Changing a nanobody at its interface with Bsl3606

The target is the Bradyrhizobium protein Bsl3606.

Target sequence: MQNMARNRFEKVSEVQPDAITLLLKRDNDGASGSIVLPAAASRGRLTTDQISAQLPAQDAFRGAIRLANDVKLALVVCDPDGVWKSEWGDLYQPID

Starting nanobody (both chains are numbered sequentially): QVQLQESGGGLVQAGGSLRLSCAASGNVSSILVMGWYRQAPGKERELVASISSVAFTNYADSVKGRFTISRDNAKNTVYLQMNSLKPEDTAVYYCAAALRRGRGLDSYLNFIFDYWGQGTQVTVSS

Predicted structure:
Amino acid sequence: MQNMARNRFEKVSEVQPDAITLLLKRDNDGASGSIVLPAAASRGRLTTDQISAQLPAQDAFRGAIRLANDVKLALVVCDPDGVWKSEWGDLYQPID
Amino acid sequence: QVQLQESGGGLVQAGGSLRLSCAASGNVSSILVMGWYRQAPGKERELVASISSVAFTNYADSVKGRFTISRDNAKNTVYLQMNSLKPEDTAVYYCAAALRRGRGLDSYLNFIFDYWGQGTQVTVSS
């Protein structure tokens, strides 16, 4: 049994070196996203950051969740254009 | 069991463009990575580009900036857009698919291509 109201994700302003970052954007063609797995988060297994091609936003979100679970890393969200949907979970920003 | 159907090869002049397609069928839900390899006469088969199920991409240095791999998950099809073609790009191009074989980061780094297409000839004339 899953409860989507309990899924919470940290909102960030830029790619983070210790997490998977879902980069969301909106343009004339609609909402899209990409997934960043930084080399720094790989414990030396990667020499370069892994950055996905642009995907429809829903696909990017679902892929980011699957990747984060597979590799046991936190998922953070960069959403400057307000693409995030409440049915995906809560998006929170830490207090400065 | 996965089947791979390639298309789009042919003869093209240097500087031209070509788009390869590879449609996967069968047990496609198990595919983690799809990619393109090429083999020129007298050379070893080399990776050209690969794309994971989350659209992570890798390219050979010799094709970066000229070739783009993409994936249509709804169609289980990958594409290789080849621009600014050079005579040294002449080769048989093979589509390949790797199944998920494990857990964690290692599954994205240490994959083995289990299934291969028949190959399609790309010939770039000078």
């Amino acid at each position: 049994m899953q409860n989507m109201a309990r899924n919470r994700f940290e909102k960030v302003s830029e790619v983070q070196p210790d997490a998977i970052t879902l980069l969301l954007k909106r343009d004339n063609d609609g909402a899209s996203g990409s997934i960043v797995l930084p080399a720094a988060a790989s414990r030396g297994r990667l020499t370069t950051d892994q950055i996905s091609a642009q995907l429809p936003a829903q696909d990017a979100f679902r892929g980011a969740i699957r990747l984060a679970n597979d590799v046991k890393l936190a998922l953070v969200v960069c959403d400057p254009d307000g693409v995030w949907k409440s049915e995906w979970g809560d998006l929170y920003q830490p207090i400065d | 069991q996965v089947q791979l159907q390639e298309s789009g090869g042919g003869l093209v002049q240097a500087g031209g463009s070509l788009r390869l397609s590879c449609a996967a069928s069968g047990n496609v839900s198990s595919i983690l990575v799809m990619g393109w390899y090429r083999q020129a006469p007298g050379k070893e088969r080399e990776l050209v580009a690969s794309i994971s199920s989350v659209a992570f991409t890798n390219y050979a240095d010799s094709v970066k900036g000229r070739f783009t791999i993409s994936r249509d998950n709804a169609k289980n099809t990958v594409y290789l857009q080849m621009n600014s073609l050079k005579p040294e790009d002449t080769a048989v191009y093979y589509c390949a698919a790797a199944l998920r074989r494990g857990r964690g980061l290692d599954s994205y780094l240490n994959f083995i291509f289990d299934y291969w297409g028949q190959g399609t000839q790309v010939t770039v004339s000078s």

Every structure and binding outcome here comes from computation, not measurement.

1. As far as binding the target goes, F56→P in the nanobody's CDR2 is predicted to be detrimental. The phenylalanine lies against the target's I35, L37, Q50, I51, S52 and L67, a partly hydrophobic patch. Proline is shorter and constrains the backbone, and the variant cannot be placed reliably.

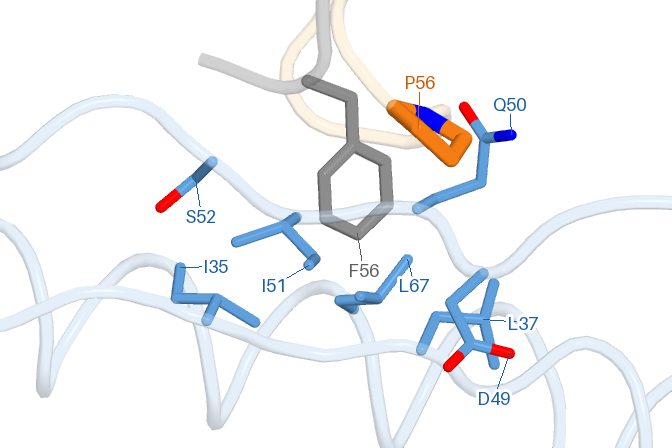
F56→P overlaid on the earlier pose near target I35, L37 and L67, with the old side chain gray, the new one orange and target residues blue. Each close-up shows one of several predicted models, with close polar atoms joined by dashes; only those that persist from model to model count as bonds in the text.

2. For F56→S, the model reports impaired binding. Again no dependable complex emerges. Serine leaves the backbone flexible, so the two trials together point to the missing ring as the likely cause.

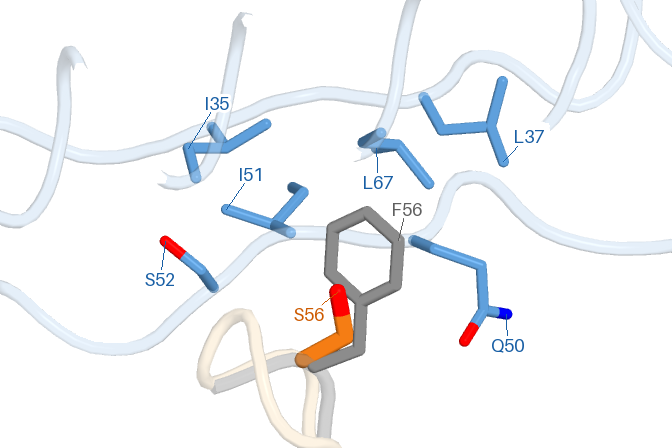
F56→S overlaid on the earlier pose near target I35, L37 and L67.

3. Predicted affinity after L105→F and D106→W, both in CDR3, is reduced. L105 touches the target's S42, R45 and V71, while D106 forms a salt bridge with target R45. The variant adds bulk and removes that charge, but its placement is uncertain and the two effects cannot be separated.

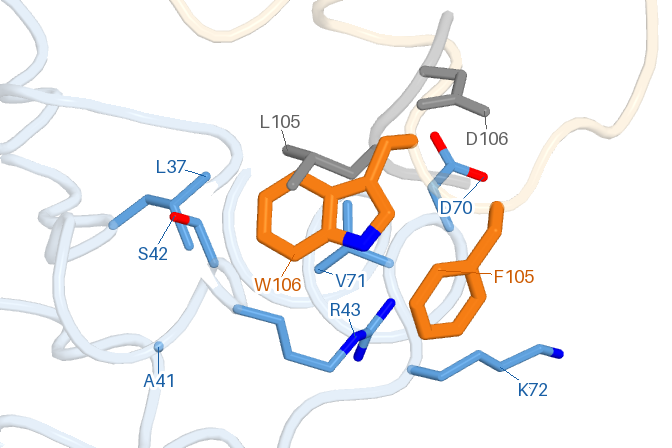
L105→F and D106→W overlaid on the earlier pose near target S42 and V71.

4. The computed effect of S53→Y in CDR2 is favorable. Serine makes no consistent contact, whereas tyrosine rests against R66 and L67 on a target helix and hydrogen-bonds to D70 and the L67 backbone. A long ring with a polar tip appears to suit this mixed surface. Binder S29, V54 and R103 also gain contacts, although A55 and L105 lose some. This becomes the running best.

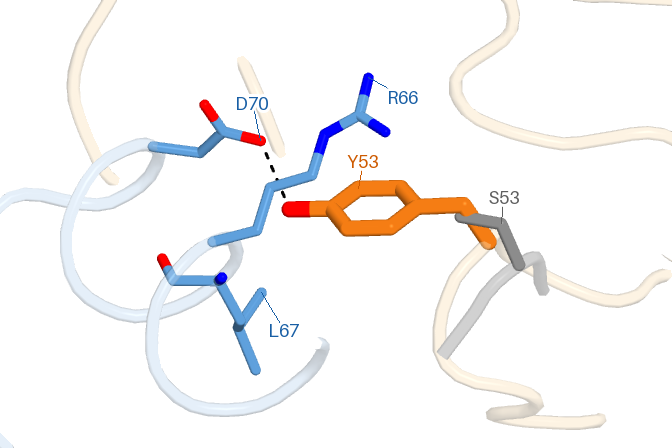
S53→Y with target R66, L67 and D70.

5. Our model suggests that R100→Y with L105→E, in CDR3, greatly hinders recognition of the target. R100 forms a salt bridge with target D70, despite the like charge of target R66 nearby. L105 now nestles among the target's L37, S42 and V71. No reliable pose results, and either losing the bridge or putting a carboxylate on a largely nonpolar surface could be responsible.

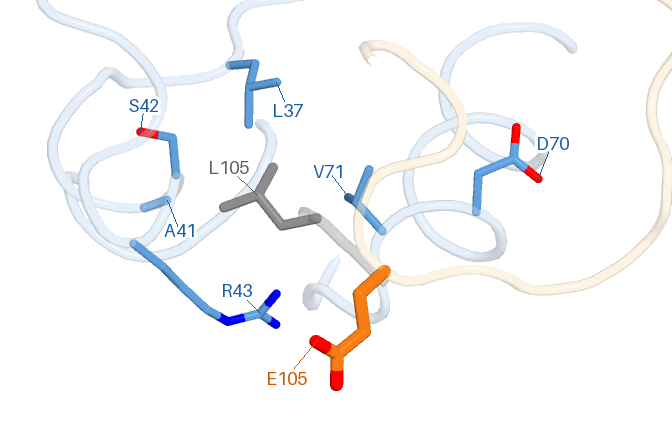
L105→E near target L37, S42 and V71.

6. With V33→S in CDR1, predicted affinity probably sinks below the running best. V33 has no consistent target contact, yet the variant's placement is uncertain. The contacts do not explain this result.

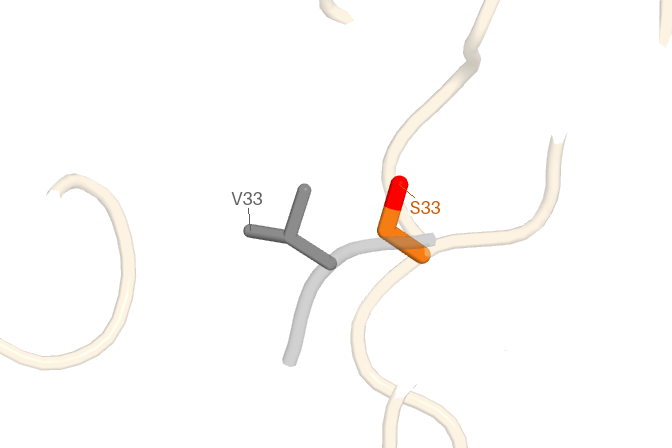
V33→S, with no target residue close enough to draw.

7. For target binding, T57→M with N58→Y, beside F56, is predicted to be beneficial. Methionine reaches target A53, where threonine had no lasting contact, and Y58 gives up asparagine's faint touch on target Q50. Binder A55 regains a backbone hydrogen bond with target A53, while L105 loses one with target V71. Neither change can be credited alone, and both are carried forward.

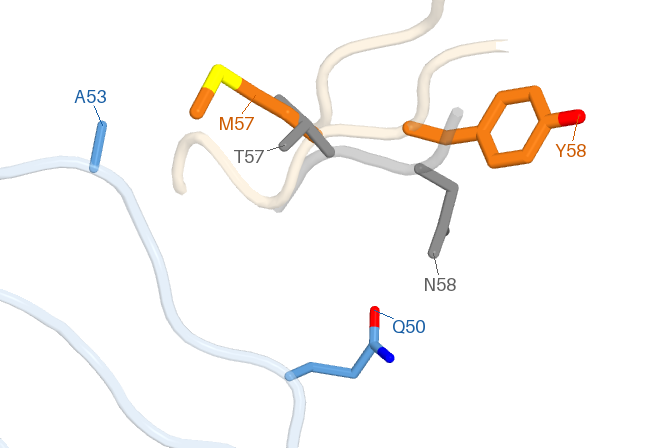
T57→M and N58→Y with target Q50 and A53.

8. The model's output for Y53→K with G104→K is severely impaired binding. The first removes the ring and hydroxyl that engage the target helix. The second replaces a CDR3 glycine whose backbone hydrogen-bonds to target D70. Although lysine might pair with that aspartate, no trustworthy complex forms, and either change may be responsible.

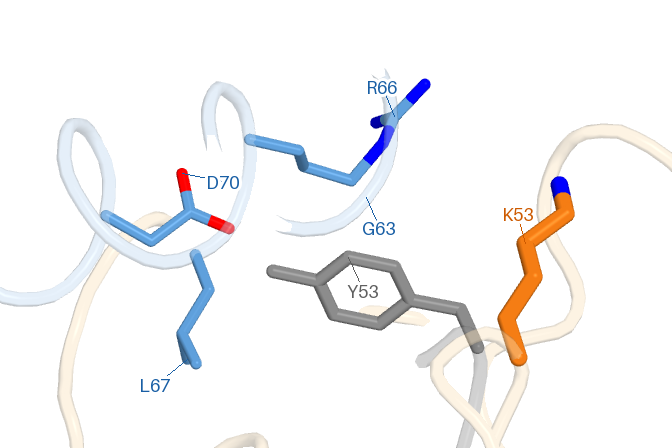
Y53→K near target R66, L67 and D70.

9. Predicted affinity after A55→T in CDR2 is improved. Alanine bonds to target A53 backbone to backbone. Threonine also hydrogen-bonds to the A53 backbone, presumably through its hydroxyl, which suits the polar main chain of a loop. Binder L105 recovers its backbone bond with target V71. T55 joins the running best.

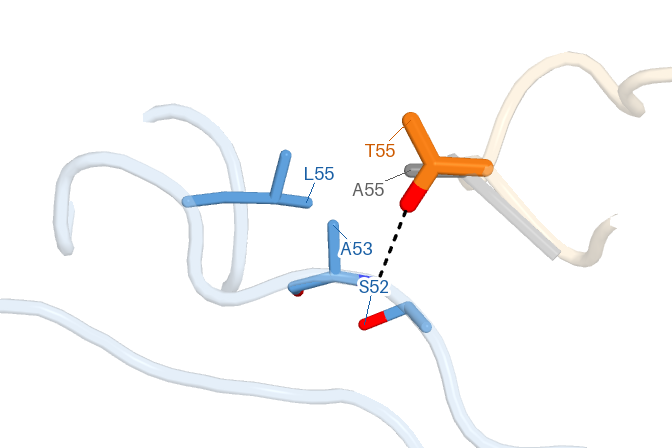
A55→T with target S52, A53 and L55.

10. The modelled effect of V54→N with L109→Y is strongly detrimental. V54 in CDR2 sits against the target's I35, G63 and L67, and L109 in CDR3 against its R45 and L46. A polar amide probably suits the first site poorly, and a ring may crowd the second. Without a dependable pose, this trial cannot distinguish the two.

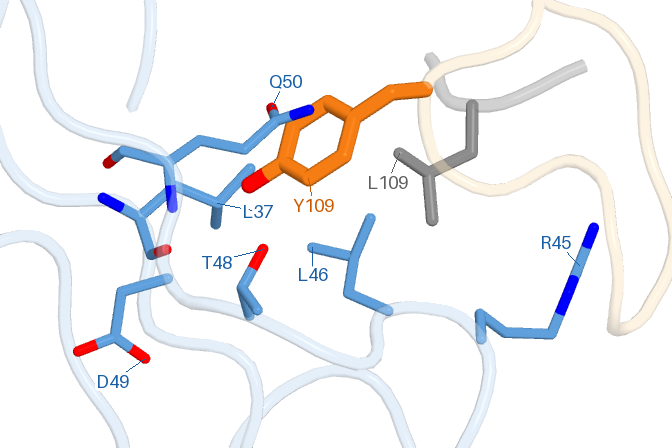
L109→Y overlaid on the earlier pose near target L37, R45 and L46.

11. Our model suggests that L105→W strongly hinders recognition. Tryptophan keeps leucine's contacts with target L37, S42 and V71 and extends to R45 and L46. However, binder D106 and N110 lose their salt bridge and hydrogen bond to target R45, and L109 leaves target L46. The large ring seems to gain contact by displacing its neighbors.

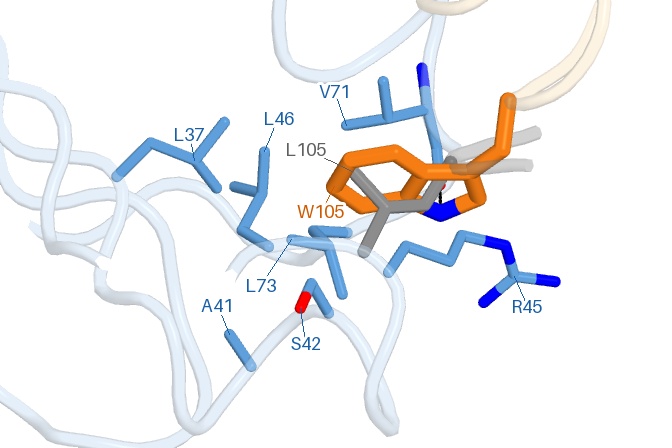
L105→W with target L37, R45, L46 and V71.

12. The F56→V variant's predicted affinity probably falls far below the running best. Valine still touches target Q50 and S52 but misses I35, L37, I51 and L67, and binder Y53 loses its bond to the target's L67 backbone. Small gains at binder T55 and Y108 do not compensate. Hydrophobicity without the ring's reach appears insufficient.

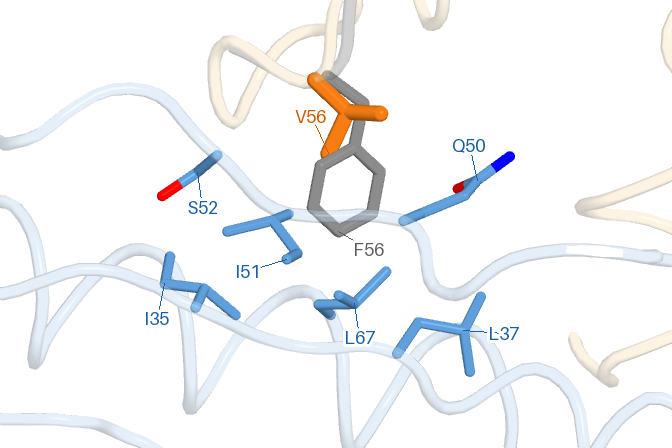
F56→V with target I35, L37, Q50, S52 and L67.

13. Where binding is concerned, I112→R in CDR3 is predicted to be beneficial. Neither side chain makes consistent contact with the target, so the contacts leave the gain unexplained. R112 is carried forward.

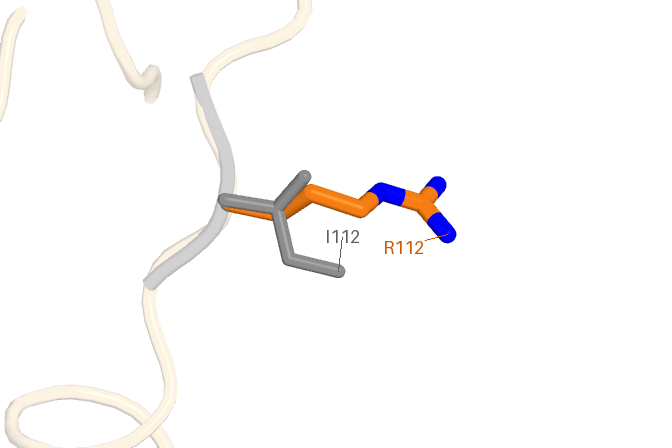
I112→R, with no target residue close enough to draw.

14. For S29→P in CDR1, the model reports essentially unaltered binding. The serine's backbone hydrogen bond to target R66 disappears, and proline adds no lasting contact. That bond seems dispensable, but the running best keeps serine.

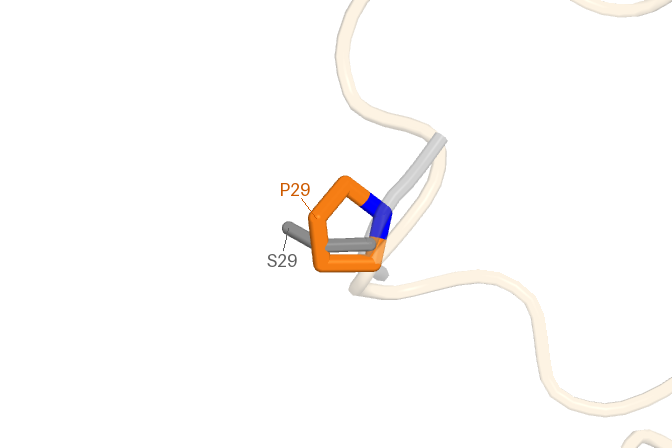
S29→P, with no target residue close enough to draw.

15. Predicted affinity after L105→I is about unchanged. Isoleucine trades contact with target L37 for A41, keeping S42, V71 and the backbone bond to V71. An aliphatic side chain of the same size apparently serves equally well. Leucine stays.

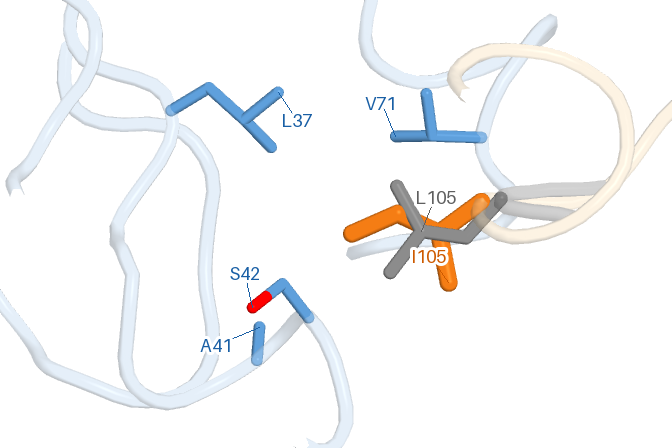
L105→I with target L37, A41, S42 and V71.

16. The computed effect of L109→Y alone is detrimental. Tyrosine keeps leucine's contacts with target R45 and L46 and adds L37. Binder L105 shifts toward target R43, losing L37 and its backbone bond to V71, and N110 loses its bond to target R45. Extra bulk again seems to unsettle CDR3. The steeper drop in trial 10 suggests that V54→N also contributed, although that design lacked R112.

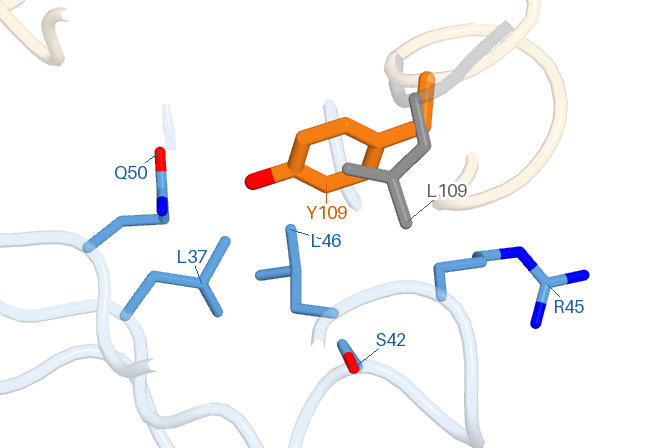
L109→Y with target L37, R45 and L46.

17. Our model suggests that F56→Y with L109→R greatly hinders recognition. The nanobody adopts a different pose, in which Y56 leaves the phenylalanine's patch for target N69, and R109 lacks leucine's contacts with target R45 and L46. The hydroxyl may fit the patch poorly, or the arginine may be repelled by R45, but neither change is tested alone.

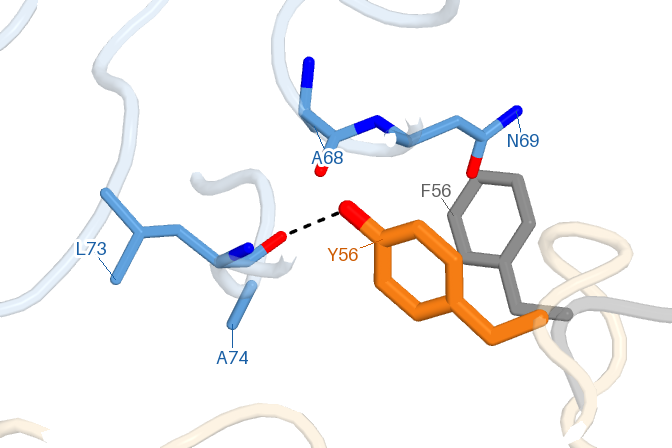
F56→Y with the old binder overlaid on the new pose, near target A68 and N69.

18. With F56→Q, predicted affinity probably drops far below the running best, and the variant cannot be placed reliably. Glutamine has length but is polar and flexible, so it is likely a poor substitute for a ring against the target's I35, L37, I51 and L67.

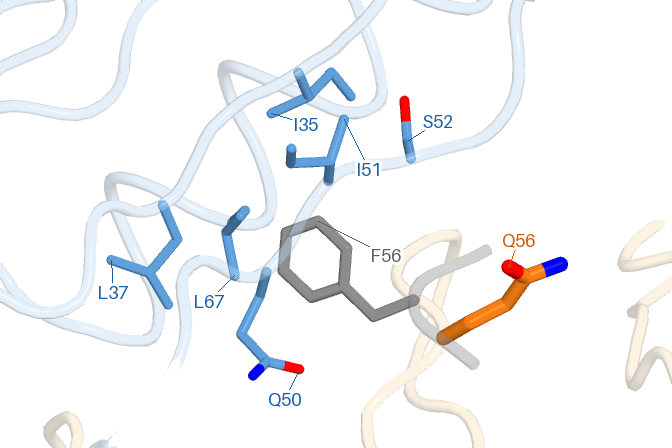
F56→Q near target I35, L37, I51 and L67.

19. As far as binding goes, G104→L is predicted to be strongly detrimental. Leucine touches target V71, but glycine's backbone bond to target D70 is gone. Binder R100 loses its packing against D70, and L105 loses its contact with target L37 and its backbone bond to V71. Glycine probably allows a close approach that a side chain prevents, which also fits trial 8.

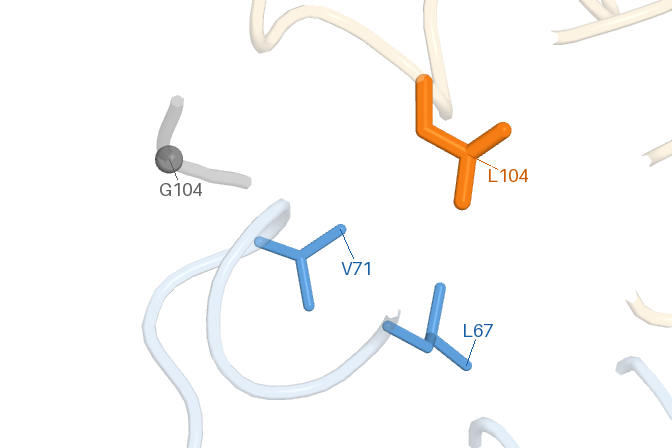
G104→L with the old binder overlaid on the new pose, near target L67 and V71.

The best design overall comes from trial 13 and carries S53→Y, A55→T, T57→M, N58→Y and I112→R. It is predicted to bind far better than the starting nanobody, with a confidently modelled interface.

Final sequence: QVQLQESGGGLVQAGGSLRLSCAASGNVSSILVMGWYRQAPGKERELVASISYVTFMYYADSVKGRFTISRDNAKNTVYLQMNSLKPEDTAVYYCAAALRRGRGLDSYLNFRFDYWGQGTQVTVSS

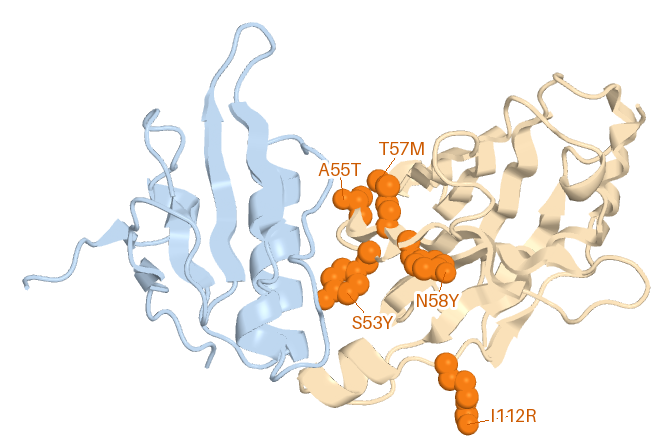
The final complex, with the target pale blue, the binder pale orange and side chains that differ from the start as orange spheres.

For this target, the predictions favor a CDR2 that covers the hydrophobic surface around target I35, L37 and L67, with phenylalanine at binder position 56 and probably a nonpolar residue at 54. They favor tyrosine at 53, bonding to target D70 and the L67 backbone, and threonine at 55, bonding to the target's A53 backbone. M57 and Y58 are supported only as a pair, and R112 helps without an evident contact.

In CDR3, they favor glycine at 104, leucine or isoleucine at 105, and leucine at 109, keeping the loop close to target D70, V71 and L46. The best design also pairs R100 with target D70, sets D106 and N110 against target R45, and rests Y108 on target L67 and V71, though none of these residues is changed alone. The predictions disfavor smaller or polar residues at 56, serine at 33, and added bulk at 104, 105 or 109, where new contacts come at the expense of existing ones.